Side-chain swaps in a minibinder against a DUF3263 protein

The target was the DUF3263 domain-containing protein from Galactobacter valiniphilus.

Target sequence: METGEEPVAEARDTPLTPTEQKMLRLESRPFKYAGAKQEAIRALLNLSSAVYYQRLNRLIDSEAAEAFDPQLVRRLRASRPAPLAASSTPVRRSLPGPDTEHEES

Starting binder: MSEEESEEESEEEKMIVIMFNIYLKKYIEYLEKKKGKPFSDEEEAEIKERAYWNFNFFYRRIFRQ

Backbone model:
């Protein structure tokens, strides 16, 4: 009885769910093609790619993910387009669309 | 017994997917027009992956105008 209680308190954070572990394992795999990665996301996780990346973005900021594979998490944070944290100001330049650009800089 | 049902997409996540697919379709069409020809499957997947990563930012900048 006493062996089955692995207290989460020492895990520094909430433990990774099975889905989150699969996400990190999938990110550890070498994919040469974005399409192959997207297919694997669907096949292994049963998630749309949009939801996958939304959850991944939050997951890699967690302590549990960092503890699971710190080098992987560091690489993913560095390759992620800056989530606006690198510059406290949103980019005012136009996105790749015909837009009315208001340059306030 | 399957426990996979615990990680299904929420209603909020389903809405995000719908909105994102609309944005993504228009974004790819725009880029193809600038390029003058369709993207290969690999090119399209790369564009999608980039857009997935930053959906909220692109959505607010493209659709709110």
């Amino acid at each position: 009885m006493e062996t089955g209680e692995e207290p989460v308190a020492e895990a520094r954070d909430t433990p990774l769910t099975p889905t989150e572990q699969k996400m990190l394992r999938l990110e550890s795999r070498p994919f040469k093609y974005a399409g192959a990665k997207q297919e694997a996301i669907r096949a292994l996780l049963n998630l749309s790619s949009a939801v996958y990346y939304q959850r991944l973005n939050r997951l890699i900021d967690s302590e549990a993910a960092e503890a699971f594979d710190p080098q992987l998490v560091r690489r993913l944070r560095a390759s992620r387009p800056a989530p606006l944290a690198a510059s406290s100001t949103p980019v005012r330049r136009s996105l790749p669309g015909p837009d009315t650009e208001h340059e306030e800089s | 017994m399957s426990e996979e049902e615990s990680e299904e997409e929420s209603e909020e996540e389903k809405m995000i997917v719908i909105m994102f697919n609309i944005y993504l379709k228009k974004y790819i069409e725009y880029l193809e027009k600038k390029k003058g020809k369709p993207f290969s499957d690999e090119e399209e997947a790369e564009i999608k992956e980039r857009a997935y990563w930053n959906f909220n930012f692109f959505y607010r900048r493209i659709f709110r105008q």

All structures and binding changes below were computed by a structure prediction model, not measured.

Round 1. Binder tyrosine 52 to alanine, asparagine 56 to threonine and phenylalanine 57 to tyrosine: a better predicted binder, which became the current lead. Ala52 kept only target Tyr53 of its old partners, while Thr56 settled against target Tyr53 and Gln54, and Tyr57 traded target Leu84 for Pro83. Binder Glu42 gained hydrogen bonds to the target backbone at Ala34 and Gly35. Removing the bulky ring may have let the helix reseat, though no swap was tested alone.

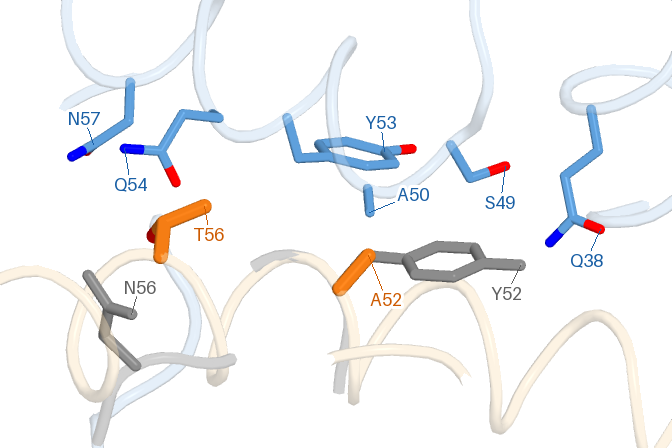
Tyrosine 52 to alanine and asparagine 56 to threonine (old side chains gray, new orange), with target Tyr53 and Gln54 in blue. Each close-up shows one of several predicted models, with close polar atoms joined by dashes; the discussion ignores those that don't recur across predictions.

Round 2. Glutamate 5 to methionine and asparagine 54 to aspartate on the binder: predicted binding rose against the current lead, and both were kept. Position 5, previously free, now brushed target Lys22, and Asp54 stayed loosely beside target Pro81. Such faint contacts did not explain the gain.

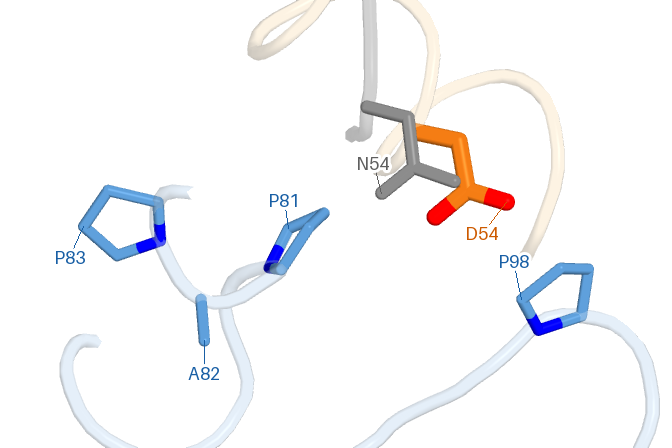
Asparagine 54 to aspartate, with target Pro81 and Ala82.

Round 3. Swapping isoleucine 16 to phenylalanine, lysine 37 to glutamate and glutamate 46 to alanine was predicted to leave the binder holding less tightly, so the current lead stood. Phe16 reached target Ala50 as well as Gln54, but the binder moved and its Thr56 came off target Tyr53. The larger ring may have displaced useful packing.

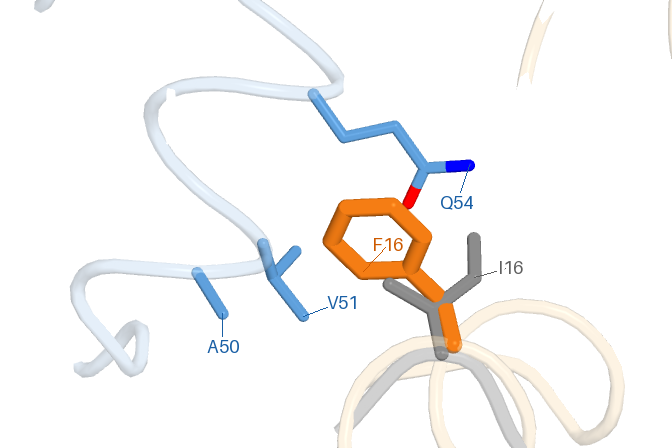
Isoleucine 16 to phenylalanine, with target Ala50 and Gln54.

Round 4. When binder phenylalanine 58 to tyrosine and tyrosine 59 to tryptophan were modeled, the complex was about as stable, and neither was kept. Although the pose moved, position 58 still had no lasting partner, and Trp59 lay against target Gln54 as the tyrosine had.

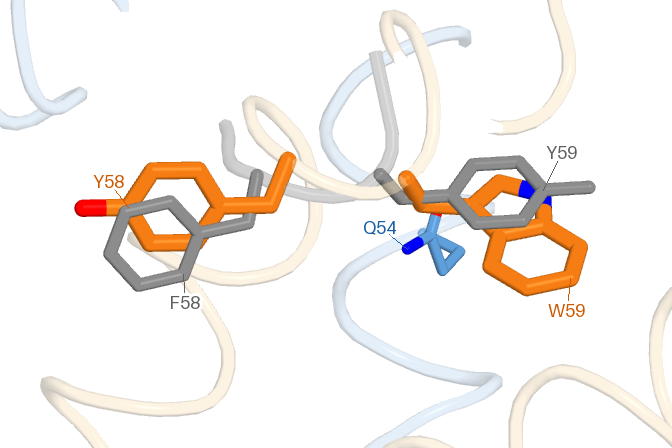
Phenylalanine 58 to tyrosine and tyrosine 59 to tryptophan, with target Gln54.

Round 5. Binder valine 17 to leucine, alanine 45 to serine and aspartate 54 to asparagine: a worse predicted binder, set aside. Ser45 preserved the contacts with target Ala34 and Gln38, while Leu17 and Asn54 pressed closer to target Ser48 and Pro81, respectively. The contacts left the loss unexplained.

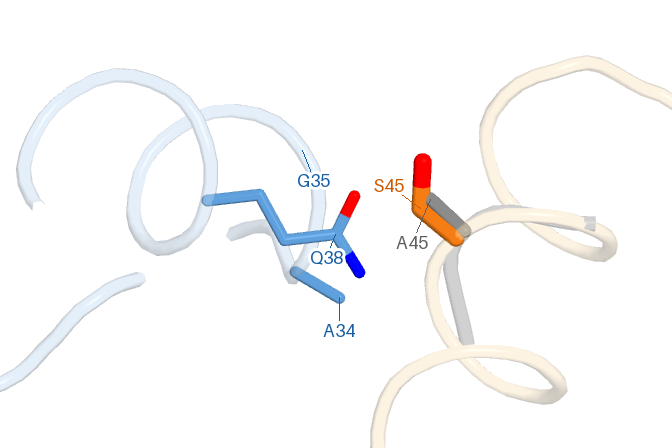
Alanine 45 to serine, with target Ala34 and Gln38.

Round 6. Alanine 52 to aspartate and phenylalanine 55 to tyrosine on the binder: predicted binding fell far below the current lead, and the binder could not be placed reliably. Ala52 had rested on target Tyr53, and Phe55 had grazed target Gln54. Burying a short, charged side chain at position 52 may have been costly.

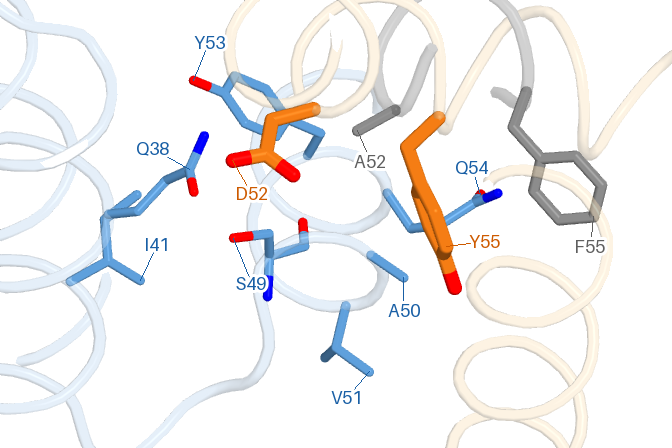
Alanine 52 to aspartate and phenylalanine 55 to tyrosine, overlaid on the earlier pose, with target Ser49, Tyr53 and Gln54.

Round 7. Swapping glutamate 9 to glutamine, valine 17 to isoleucine, glutamate 42 to aspartate and lysine 48 to methionine was expected to loosen the binder's hold, and none was kept. Ile17 packed against target Ser48 and Val51, but Gln9 lost both. Asp42 lost target Tyr33 and the backbone hydrogen bonds, perhaps because it was one carbon too short.

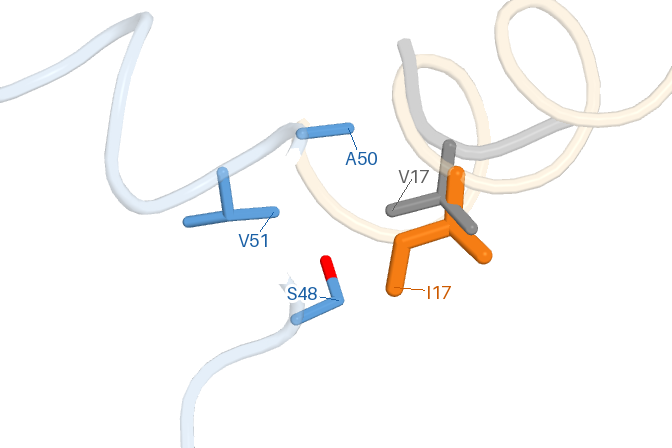
Valine 17 to isoleucine, with target Ser48 and Val51.

Round 8. When binder tyrosine 27 to glycine and lysine 48 to proline were modeled, the complex was strongly destabilized, and the current lead stood. Neither position had made much contact, yet the pose changed and binder Glu42 slipped off target Tyr33. Glycine and proline both tend to disrupt helices, suggesting damage to the binder's fold.

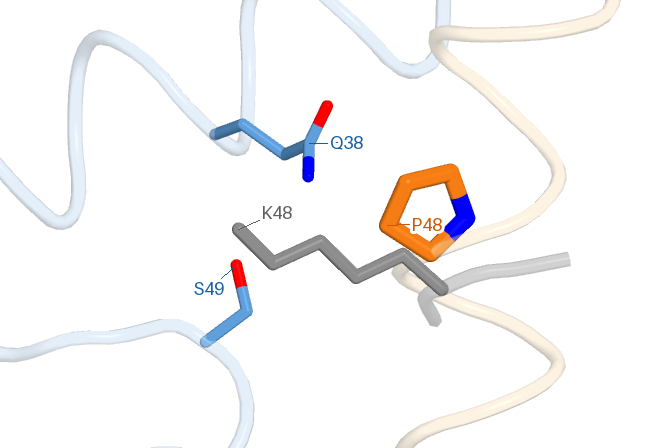
Lysine 48 to proline, with target Gln38 and Ser49.

Round 9. Binder glutamate 4 to aspartate, phenylalanine 20 to leucine and glutamate 49 to tyrosine: a much worse predicted binder, with no dependable pose. Phe20 had covered target Ala50, and Glu49 had formed a salt bridge with target Lys37 and a hydrogen bond to target Tyr53. Losing either the ring or the carboxylate could have been responsible.

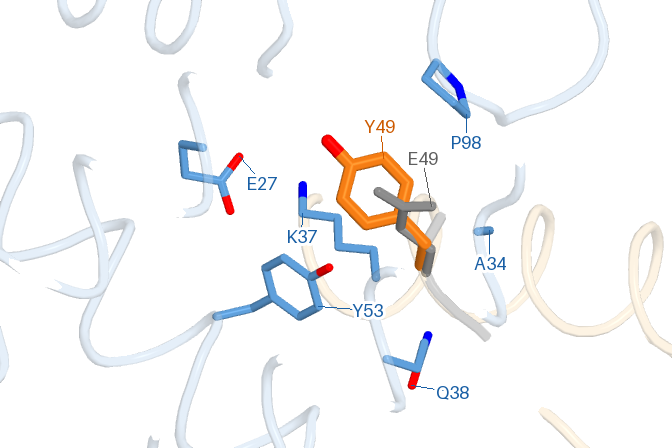
Glutamate 49 to tyrosine, with target Lys37, Gln38 and Tyr53.

Round 10. Methionine 5 to phenylalanine, glutamate 42 to leucine and alanine 52 to glutamate on the binder: predicted binding fell below the current lead. Phe5 only grazed the target, while Glu52 added hydrogen bonds to target Ser49 and Ala50. Leu42 still met target Tyr33, but its nonpolar side chain could not bond to the target backbone, which may have outweighed those additions.

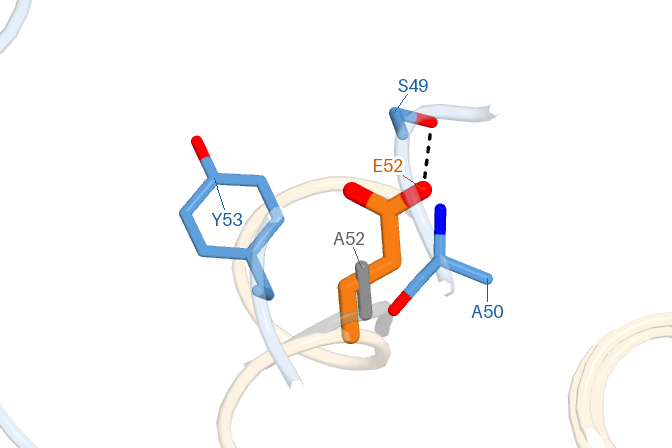
Alanine 52 to glutamate, with target Ser49, Ala50 and Tyr53.

Round 11. Swapping glutamate 9 to phenylalanine and arginine 60 to asparagine was predicted to tighten the binder's hold, and both entered the current lead. Phe9 exchanged hydrogen bonds to target Ser48 for nonpolar packing across target Leu47 and Val51. Asn60 hydrogen-bonded to target Gln54, whereas arginine had only skimmed target Asn57. Either could have helped, and the gain came despite binder Glu49 losing its salt bridge.

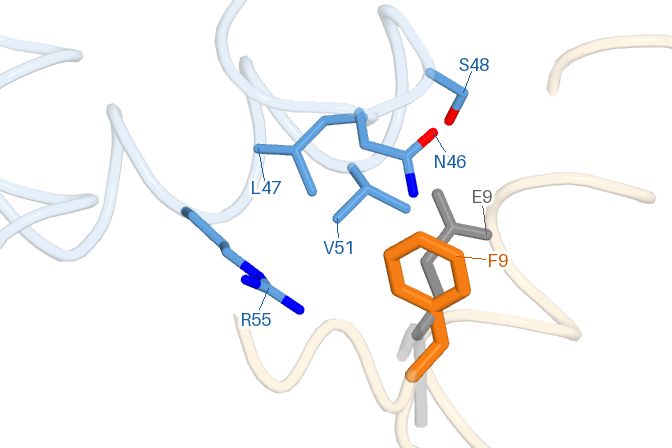
Glutamate 9 to phenylalanine, with target Leu47, Ser48 and Val51.

Round 12. When binder methionine 5 to serine, glutamate 13 to asparagine and tyrosine 59 to leucine were modeled, the complex was greatly destabilized, and all were dropped. Neutral Asn13 lost the salt bridge to target Arg55, Ser5 and Leu59 lost their light contacts, and binder Phe9 left target Leu47 and Val51. The charge pair may have anchored this end of the interface.

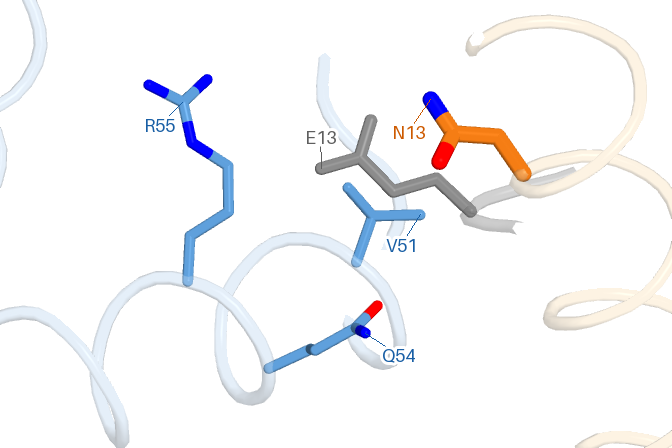
Glutamate 13 to asparagine, with target Val51 and Arg55.

Round 13. Binder glutamate 46 to valine, glutamate 49 to lysine, aspartate 54 to leucine and arginine 61 to tyrosine: a far worse predicted binder, whose placement was uncertain. Glu49 had hydrogen-bonded to target Gln38 and Tyr53. Lysine cannot accept such bonds and might have repelled target Lys37, though the other swaps also altered residues in contact.

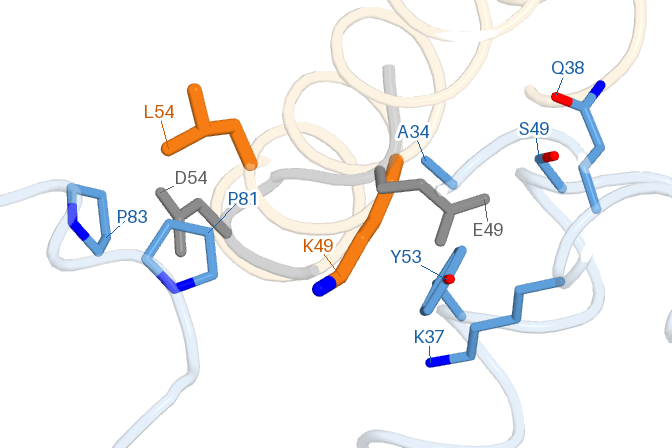
Glutamate 49 to lysine and aspartate 54 to leucine, with target Lys37, Tyr53 and Pro81.

Round 14. Glutamate 49 to aspartate and phenylalanine 58 to aspartate on the binder: computed binding dropped below the current lead. Asp49 kept its hydrogen bonds to target Gln38 and Tyr53 but lost target Ala34. Asp58 scarcely reached target Pro81, where the phenyl ring had rested, so lost nonpolar packing was a plausible cause.

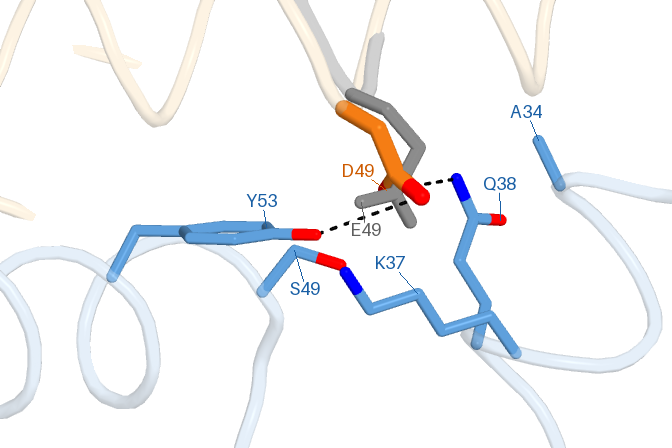
Glutamate 49 to aspartate, with target Ala34, Gln38 and Tyr53.

Round 15. Swapping methionine 5 to glycine, threonine 56 to phenylalanine and tyrosine 57 to phenylalanine was predicted to leave the binder far less tightly bound, so the current lead stood. Gly5 had no steady partner, while Phe57 retained target Arg80 and Pro81. Phe56 gained target Ala50 but lost the hydrogen bond to target Asn57, suggesting that a small polar residue fitted better.

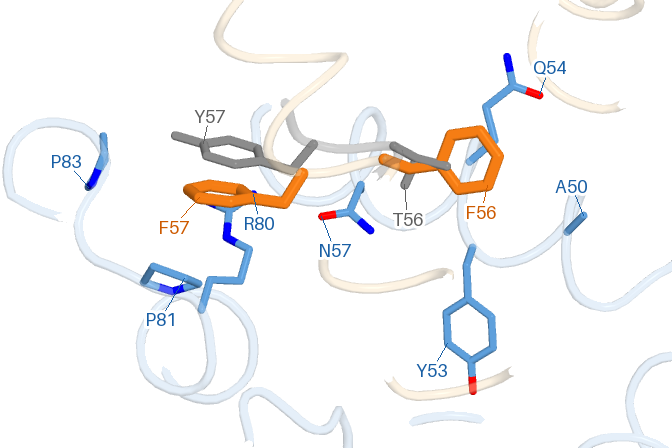
Threonine 56 to phenylalanine and tyrosine 57 to phenylalanine, with target Tyr53, Asn57 and Pro81.

Round 16. When binder phenylalanine 9 to glutamate, lysine 48 to glycine and phenylalanine 58 to tyrosine were modeled, the complex was stabilized, and this became the current lead. Glu9 gave up target Leu47, and Gly48 had no lasting contact. Tyr58 kept target Pro81 and added target Leu84 and a hydrogen bond to the target backbone at Ala82. These may have helped, given a pose that now brought position 58 within reach, unlike in round 4.

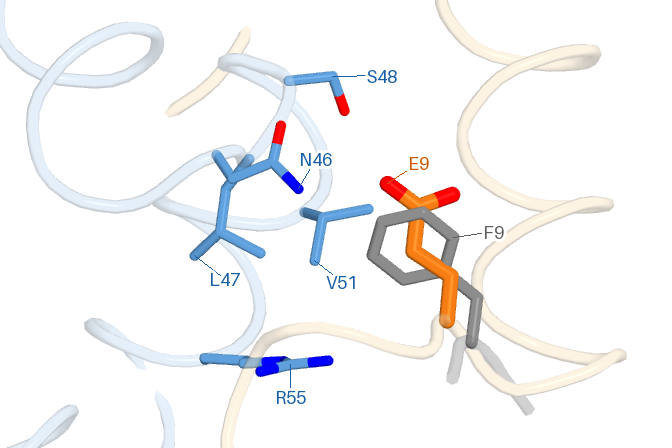
Phenylalanine 9 to glutamate, with target Leu47 and Val51.

Round 17. Binder phenylalanine 20 to histidine, glutamate 42 to glutamine, glutamate 46 to alanine and asparagine 60 to glutamate: a much worse predicted binder, set aside. Glu60 gained a salt bridge to target Arg58, but Gln42 let go of target Tyr33, Ala34 and Gly35, and binder Trp53 lost several contacts. Position 42 may have needed its charge as well as its length.

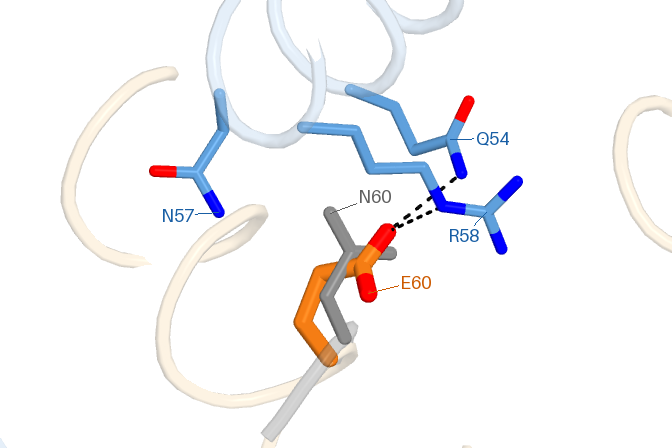
Asparagine 60 to glutamate, with target Gln54 and Arg58.

Round 18. Serine 6 to phenylalanine, glutamate 9 to phenylalanine, glycine 48 to lysine and glutamate 49 to aspartate on the binder: predicted binding rose above the current lead, and all were kept. Phe6 found no steady partner, but Phe9 regained target Leu47, joined by binder Met5. Lys48 may have steadied the helix. Asp49 still bonded to target Gln38 and Tyr53, hinting that Asp58 had caused the loss in round 14.

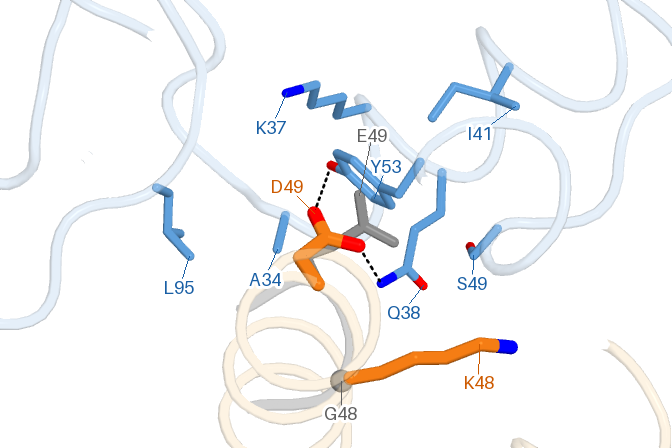
Glutamate 49 to aspartate and glycine 48 to lysine, with target Gln38, Ser49 and Tyr53.

The round 18 design was the best overall, with a confidently modeled interface and far better predicted binding than the start.

Final binder: MSEEMFEEFSEEEKMIVIMFNIYLKKYIEYLEKKKGKPFSDEEEAEIKDRAAWDFTYYYNRIFRQ

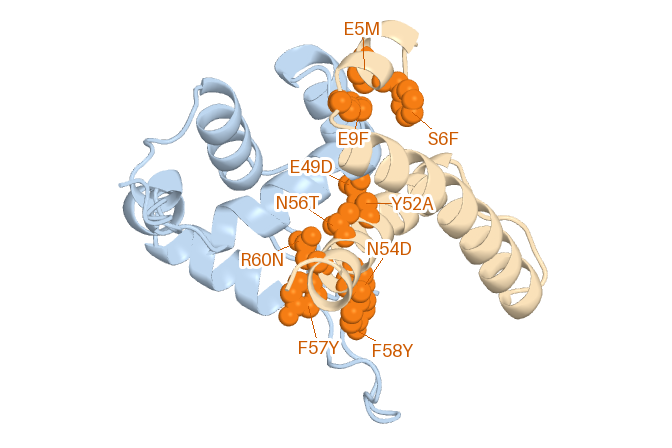
The final complex, with the target pale blue, the binder pale orange and side chains changed from the start as orange spheres.

The predictions favored an interface carried by the binder's third helix, although grouped swaps left each preference an inference. Binder Trp53, never swapped, lay among target Tyr53, Leu56, Ile60, Leu76 and Arg80. Around it, the better designs had glutamate at 42 for the target backbone at Ala34 and Gly35, either acidic residue at 49 for target Gln38 and Tyr53, and a small alanine at 52. Polar Thr56 and Asn60 suited target Asn57 and Gln54, and aromatic rings at 57 and 58 covered the target's Pro81 loop.

Elsewhere, the predictions favored binder Glu13 opposite target Arg55 and binder Phe20 over target Ala50, while position 9 accepted phenylalanine or glutamate. They disfavored designs that replaced binder Glu42, removed the acid at 13 or 49, put an acid at 52 or 58 or a large ring at 56, or introduced proline into the third helix.